Mutating a nanobody against a HicB family antitoxin

The target, a type II toxin-antitoxin system HicB family antitoxin from Planctomycetota: MSHYHINIFWSEEDGAFVADAPDLESCSALGSTPEGALRELKRAMRAWMAAAKRAKRPVPPARYRPAIYQAG

The starting binder, a 126-residue nanobody (VHH): DVQLVESGGGLVQAGGSLRVSCAASGRTFSINVMGWFRQAPGKEREFVAAIRWSGGSTYYADSVKGRFTISRDSAKNTVYLQMNSLKPEDTAVYYCAAARTFVYVGGQAYFLDPYWGQGTQVTVSS

Folding the sequences together gives this model.
């Protein structure tokens, strides 16, 4: 699996930690802990890749630039 | 464990409407997505619609966009599928599904380690 950027944060709306892979459309997961959210996201990313292959869609590149690189 | 009970299926004429519902019970606190899949005779089960429990984002298969609406009543742990402009091709057993996690790619959804209901028959006559 490519080196995709992963965000992990607490969501007040969901009452849970969210793990998100911004380069993969609609690819996110929830967990009661940050570690749990990450584990679920890795499962979701693997499923995402399988679904993209079945749909014959190209796998997007890892292009997301986190805020620390985007210069205020 | 989570139990899912579907209801509201039946026979309807083409162009008609029907609403199916799915009540979830048991250990539902870990469920973050619920939705509907359907299976016609001799075909594979296919995605129809899903809704995130928190935030309420909705997802649809291309074949039902504009005709079907998924909604939820969180106080009752129940999801609804309003089916309008029904076609004979919509005839299938409709299964409720629930999961902690899902992915949506190209109009298709995968629920990871889903719980399933027993299904409700929807028959659309021409």
């Amino acid at each position: 699996m490519s080196h995709y950027h992963i965000n992990i944060f607490w969501s007040e709306e969901d009452g849970a930690f969210v793990a998100d892979a911004p380069d993969l459309e609609s690819c996110s997961a929830l967990g009661s802990t940050p570690e749990g959210a990450l584990r679920e996201l890795k499962r979701a990313m693997r499923a995402w890749m399988a679904a993209a292959k079945r749909a014959k869609r190209p796998v997007p590149p890892a292009r997301y630039r986190p805020a620390i690189y985007q210069a205020g | 464990d989570v139990q899912l009970v579907e209801s509201g299926g039946g026979l309807v004429q083409a162009g008609g409407s029907l609403r199916v519902s799915c009540a979830a019970s048991g250990r539902t606190f870990s469920i973050n997505v619920m939705g509907w899949f359907r299976q016609a005779p001799g075909k594979e089960r296919e995605f129809v619609a899903a809704i995130r429990w928190s935030g309420g984002s909705t997802y649809y298969a291309d074949s039902v966009k504009g005709r079907f609406t998924i909604s939820r009543d969180s106080a009752k742990n129940t999801v609804y599928l309003q089916m309008n402009s029904l076609k004979p091709e919509d005839t299938a057993v409709y299964y409720c599904a629930a999961a902690r996690t899902f992915v949506y790619v190209g109009g298709q959804a995968y629920f990871l380690d889903p719980y399933w209901g027993q299904g409700t028959q929807v028959t659309v006559s021409s």

The site spanned a target strand carrying Ser28 and Leu30, an acidic loop at Asp14, and a helix running through Glu40, Arg43, Trp48 and several alanines. The binder's CDR3 lay along the helix, while CDR1 and CDR2 met the strand and loop. Residues are numbered sequentially along each chain, not by an antibody scheme. All structures and binding outcomes here were computed, and none was measured.

The first candidate combined G55D in CDR2 with G107P in CDR3. Gly55 had only grazed target Glu13, and Gly107 had no consistent partner. The prediction was that this pair, if tested, should come out behind the current lead, at that point the starting design. The variant could not be placed reliably on the target. An aspartate near the acidic loop may have been repelled, or either glycine may have supplied needed backbone freedom. Neither mutation was kept.

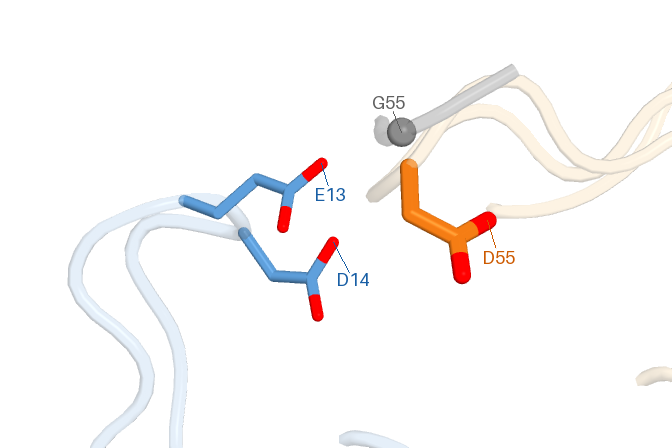
G55D laid onto the earlier design's pose near target Glu13 and Asp14, with the old side chain gray, the new one orange and target residues blue. These views use one predicted model apiece and draw its polar contacts as dashes; some don't hold up in repeat predictions, and the text doesn't count them.

The next candidate paired S54E in CDR2 with Y110M in CDR3. Ser54 had rested against target Asp14, and Tyr110 against target Ala51. Judged against the current lead, the pair conferred diminished predicted binding and was dropped. No dependable model of the complex emerged. A glutamate beside Asp14 would bring like charges together, though losing the tyrosine ring could also have mattered.

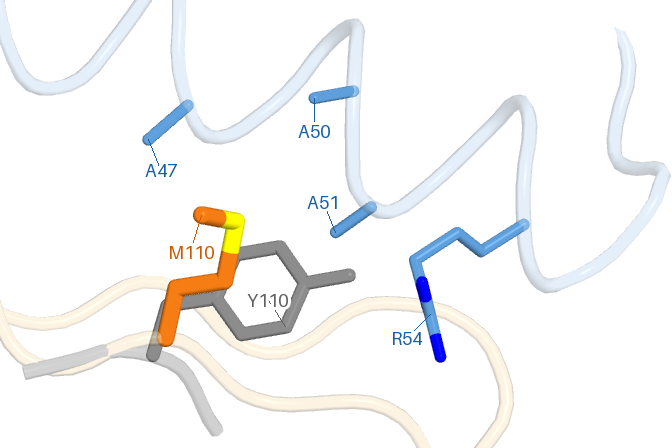
Y110M with target Ala47, Ala50, Ala51 and Arg54.

S54R put a positive charge in place of the same serine beside target Asp14. Assessed for binding to the target, the variant was predicted to bind about as strongly as the current lead, so Ser54 stayed. Arg54 kept the contact with Asp14 and added a salt bridge to it. The cost of desolvating and ordering a long side chain may have cancelled that attraction.

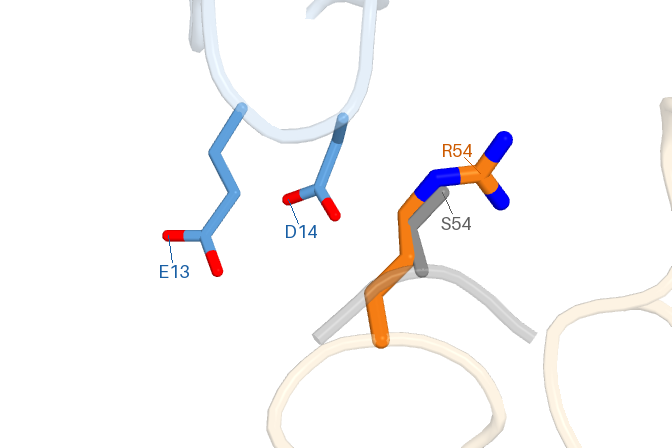
S54R with target Glu13 and Asp14.

V105D changed a CDR3 valine that had nestled against Trp48, Ala51 and Ala52 of the target helix. The modelled interaction lost a great deal of strength against the current lead, and the mutation was discarded. Its binding geometry was uncertain. The likely cause was the expense of burying a carboxylate against an indole ring and methyl groups.

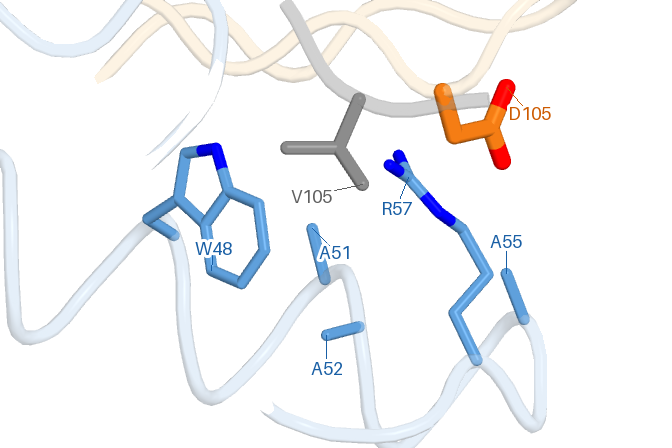
V105D with target Trp48, Ala51, Ala52, Ala55 and Arg57.

V103L lengthened another CDR3 valine, which had touched target Ala44, Ala47 and Trp48. Its effect on computed binding, judged against the current lead, was a reduction, and it was not adopted. There was no trustworthy pose from which to read a cause. Since leucine is also hydrophobic, the difference may have lain in shape or branching.

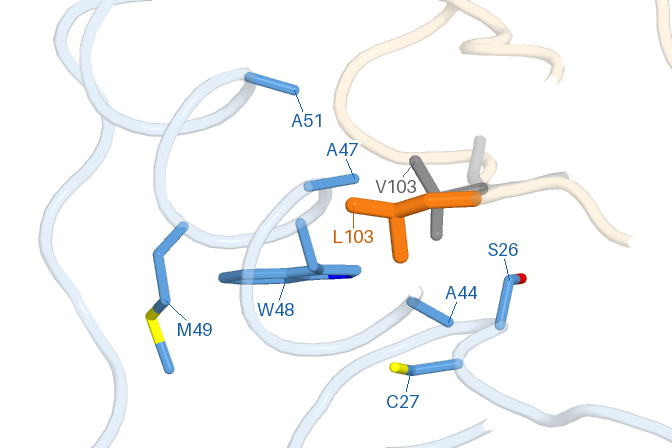
V103L laid onto the earlier design's pose, with target residues including Ala44, Ala47 and Trp48.

R52N in CDR2 came with T101D in CDR3. Arg52 had made a hydrogen bond to target Ser28, and Thr101 to target Glu40. With both installed, the nanobody was expected to prove a far inferior binder, and the current lead stood. The prediction did not settle on a bound arrangement. Asp101 would face another acid and Asn52 might fall short of the strand, but their effects could not be separated.

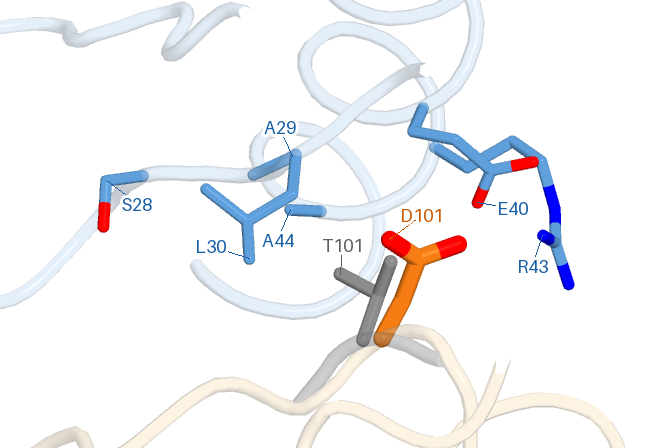
T101D laid onto the earlier design's pose, with target residues including Ala29, Glu40, Arg43 and Ala44.

N32L replaced a CDR1 asparagine that had leaned on target Leu30. If tested, it should come out ahead of the current lead, according to the prediction, and it was carried forward. Leu32 lay across target Ser28, Ala29 and Leu30. Binder Tyr59 gained a hydrogen bond to target Ser26, and binder Arg100 and Phe102 formed backbone-to-backbone hydrogen bonds with target Leu30 and Ser28, respectively. A nonpolar side chain probably suited this patch better and helped CDR3 pair with the strand.

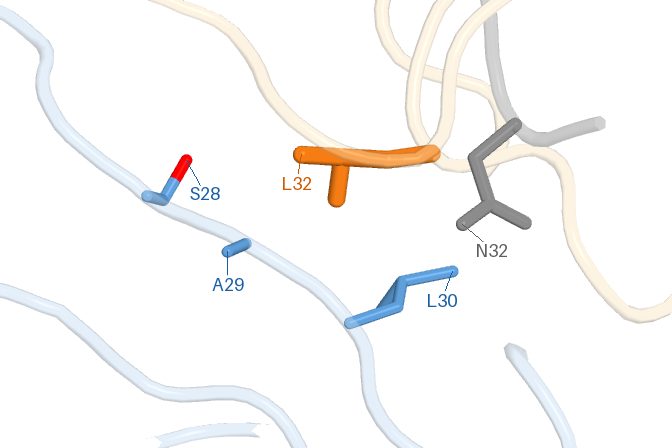
N32L with target Ser28, Ala29 and Leu30.

On the N32L background, the next candidate added F29L in CDR1 and Y59V in CDR2. Phe29 had only brushed target Asp14 and Leu30, while Tyr59 had its hydrogen bond to target Ser26. Judged against the current lead, the pair conferred weaker modelled binding and was set aside. Leu29 remained just as peripheral, Val59 made no lasting contact, and binder Tyr104 came away from target Glu25. The short, nonpolar valine seemed the likelier cause, although it was not tried alone.

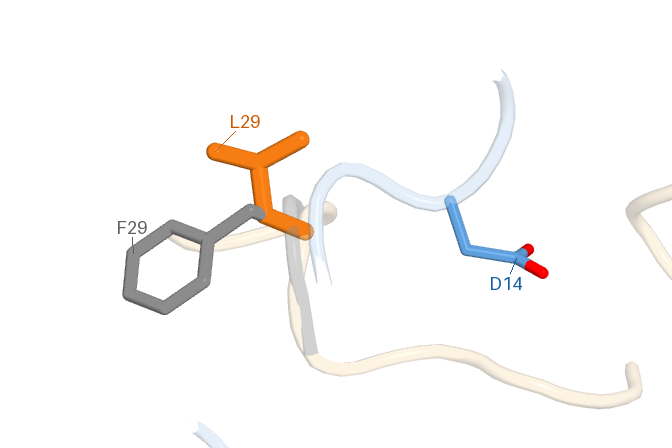
F29L with target Asp14.

S54Y returned to Ser54, which now sat against target Glu13 and hydrogen-bonded to Asp14. This variant was predicted to bind the target less strongly than the current lead and was not kept. Tyr54 still touched Glu13, but the hydrogen bond was gone, as was the contact between binder Tyr104 and target Glu25. The rigid ring probably held its hydroxyl too far out to engage Asp14, which both serine and the flexible arginine had reached.

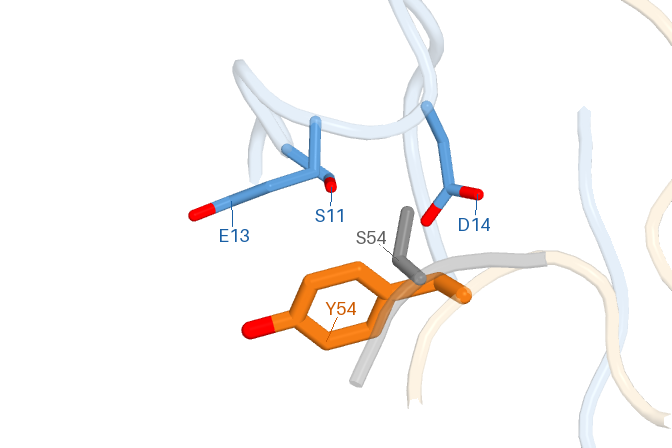
S54Y with target Ser11, Glu13 and Asp14.

V105P placed a proline in CDR3 where valine had covered target Trp48, Ala51 and Ala52. The predicted interaction lost much of its strength against the current lead, so Val105 remained. Pro105 touched only Trp48. The backbone of binder Gly55 gained a hydrogen bond to target Glu13, but binder Leu32 left target Ser28 and Ala29, and binder Tyr59 lost its bond to target Ser26. Such distant changes suggested that proline had reshaped the loop and shifted the whole binder.

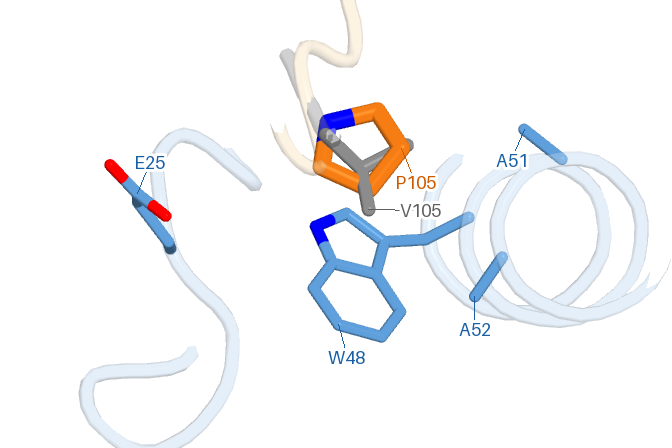
V105P with target Glu25, Trp48, Ala51 and Ala52.

R100I and F102R were made together in CDR3. Arg100 had formed a salt bridge with target Glu40, Phe102 had rested on target Ser26, and both had bonded to the target strand through their backbones. The effect on expected binding, relative to the current lead, was a large reduction, and both were dropped. No credible docking was obtained. Losing the salt bridge, the aromatic ring or both may have unseated the backbone pairing.

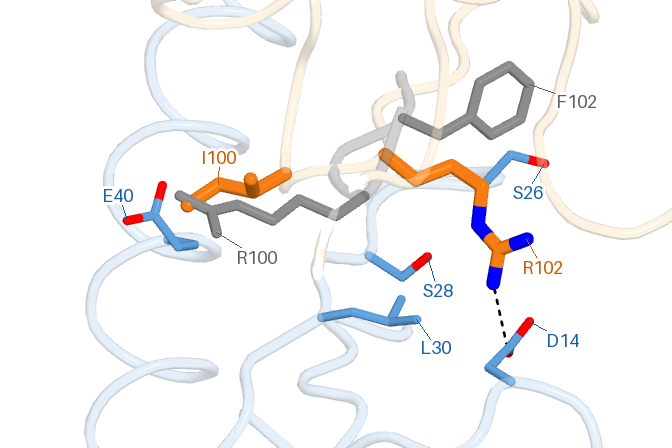
R100I and F102R with target Asp14, Ser26, Ser28, Leu30 and Glu40.

L112F enlarged a CDR3 leucine that had lain against target Arg43 and Ala47. With it installed, the nanobody was predicted to be inferior to the current lead, which stayed in place. Phe112 kept those neighbours and added target Ala44. However, binder Asp113 came close to the like charge of target Glu40, and binder Tyr59, Thr101 and Tyr104 lost interactions with target Ser26, Ala44 and Glu25, respectively. The ring seemed to gain local contact at the expense of the wider fit.

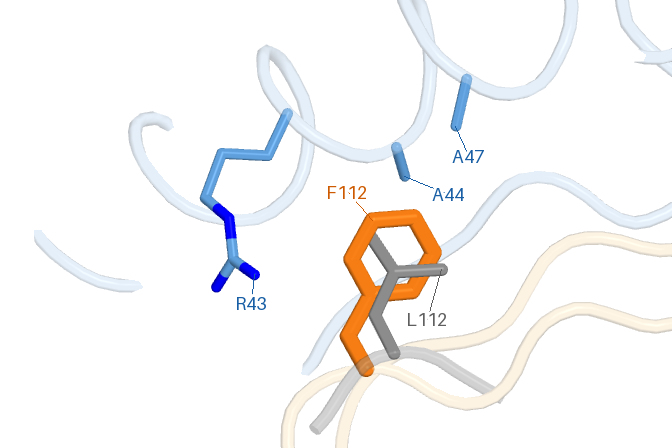
L112F with target Arg43, Ala44 and Ala47.

T101W replaced the CDR3 threonine that had sat between target Ala29 and Ala44 while hydrogen-bonding to Glu40. If tested, this candidate was expected to come out far behind the current lead, and it went no further. Its position on the target was unresolved. The space between strand and helix was probably too small for an indole, and the threonine hydroxyl was lost as well.

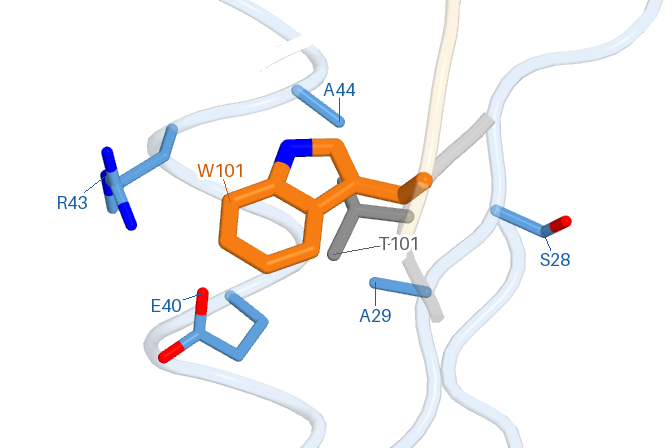
T101W with target Ser28, Ala29, Glu40, Arg43 and Ala44.

Another CDR3 candidate joined G106R with D113Q. Gly106 had made glancing contact with target Glu25 and Arg57, and Asp113 had formed a salt bridge with target Arg43. Judged against the current lead, the pair conferred greatly diminished computed binding and was abandoned. The model was too uncertain to show new contacts. Glutamine would give up the salt bridge, and arginine might crowd the loop or repel Arg57, so either could have been responsible.

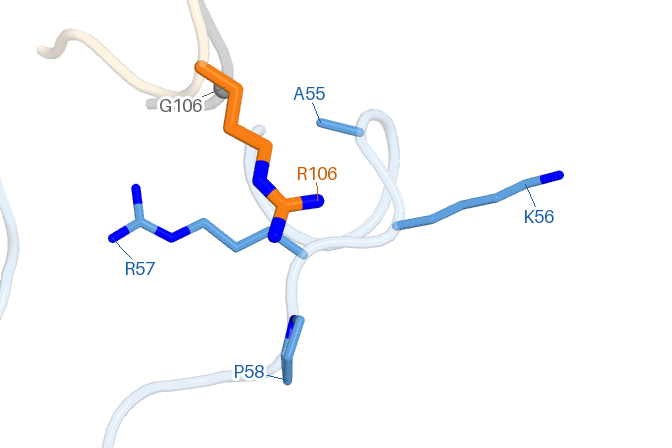
G106R with target Ala55, Lys56, Arg57 and Pro58.

F102W and V103Y enlarged adjacent CDR3 residues. Phe102 had touched target Ser26 and paired with the backbone of Ser28, while Val103 had met target Ala44 and Trp48. The variant was predicted to bind the target more strongly than the current lead, and both mutations were carried forward with N32L. Trp102 kept the earlier contacts and also pressed against Ser28, and Tyr103 reached target Cys27, Ala47 and Trp48. Binder Thr101 shifted its packing from target Ala44 to Glu40, and binder Val105 and Tyr110 left target Ala51. Broad, flat rings may have covered the junction of strand and helix better, a shape leucine at 103 had lacked, but neither mutation could be credited alone.

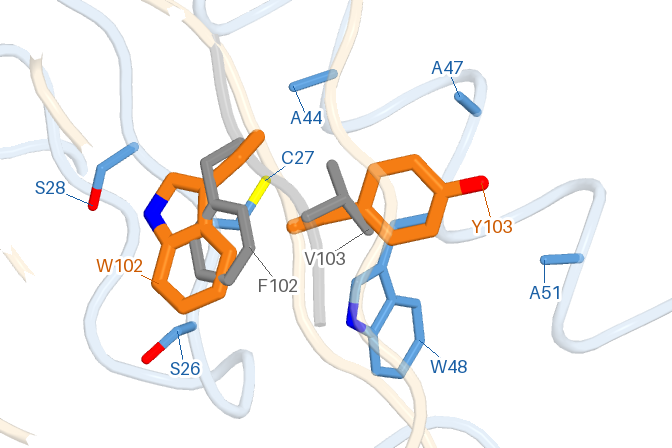
V103Y and F102W with target Ser26, Cys27, Ser28, Ala44, Ala47, Trp48 and Ala51.

Y59W exchanged the CDR2 tyrosine that had both rested on target Ser26 and hydrogen-bonded to it. The modelled interaction gained strength over the current lead, and the mutation was kept. Trp59 made the same kinds of contact with Ser26, so the contacts did not explain the gain. The larger ring may simply have covered more surface while retaining a hydrogen-bond donor.

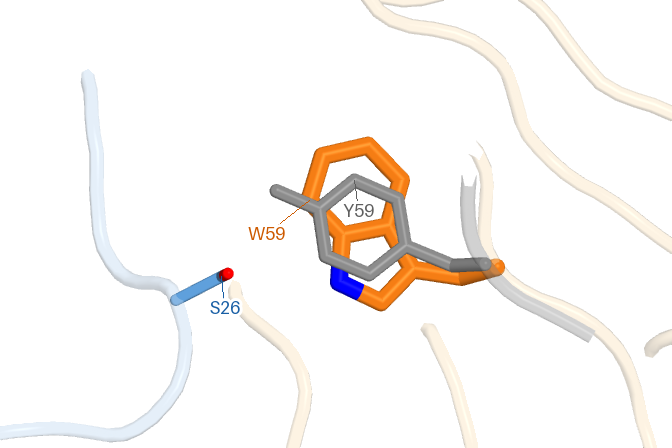
Y59W with target Ser26.

The best design overall carried N32L, Y59W, F102W and V103Y. It had a confidently modelled interface and was predicted to bind far better than the starting nanobody.

Its sequence: DVQLVESGGGLVQAGGSLRVSCAASGRTFSILVMGWFRQAPGKEREFVAAIRWSGGSTWYADSVKGRFTISRDSAKNTVYLQMNSLKPEDTAVYYCAAARTWYYVGGQAYFLDPYWGQGTQVTVSS

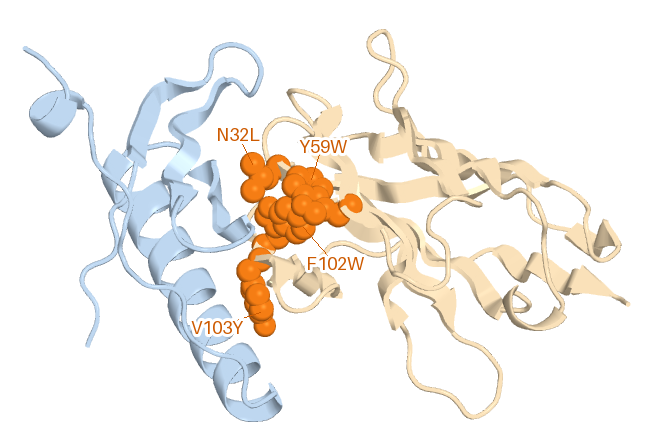
The whole final complex, with the target pale blue, the binder pale orange and the side chains that differ from the start as orange spheres.

The predictions favored a binder whose CDR3 paired with the target strand, with the backbones of binder Arg100, Trp102 and Tyr104 bonded to target Leu30, Ser28 and Ser26. Around that pairing they favored a nonpolar leucine at binder position 32, a large aromatic able to hydrogen-bond at 59, and tryptophan and tyrosine together at 102 and 103. Against the target helix, binder Thr101, Val105 and Leu112 fared better than the replacements tried. Polar partners completed the modelled interface: binder Arg100 and Thr101 with target Glu40, binder Asp113 with target Arg43, binder Arg52 and Ser54 with target Asp14, and framework Arg72 with target Glu13.

The predictions disfavored aspartate or proline at binder position 105, bulky rings at 54, 101 or 112, and leucine at 103. On weaker evidence, drawn from paired mutations, they also argued against placing acids near target Glu13, Asp14 or Glu40, and against giving up the salt bridges to the helix. An added local contact did not guarantee a gain, and the favored designs all kept their hold on the target strand.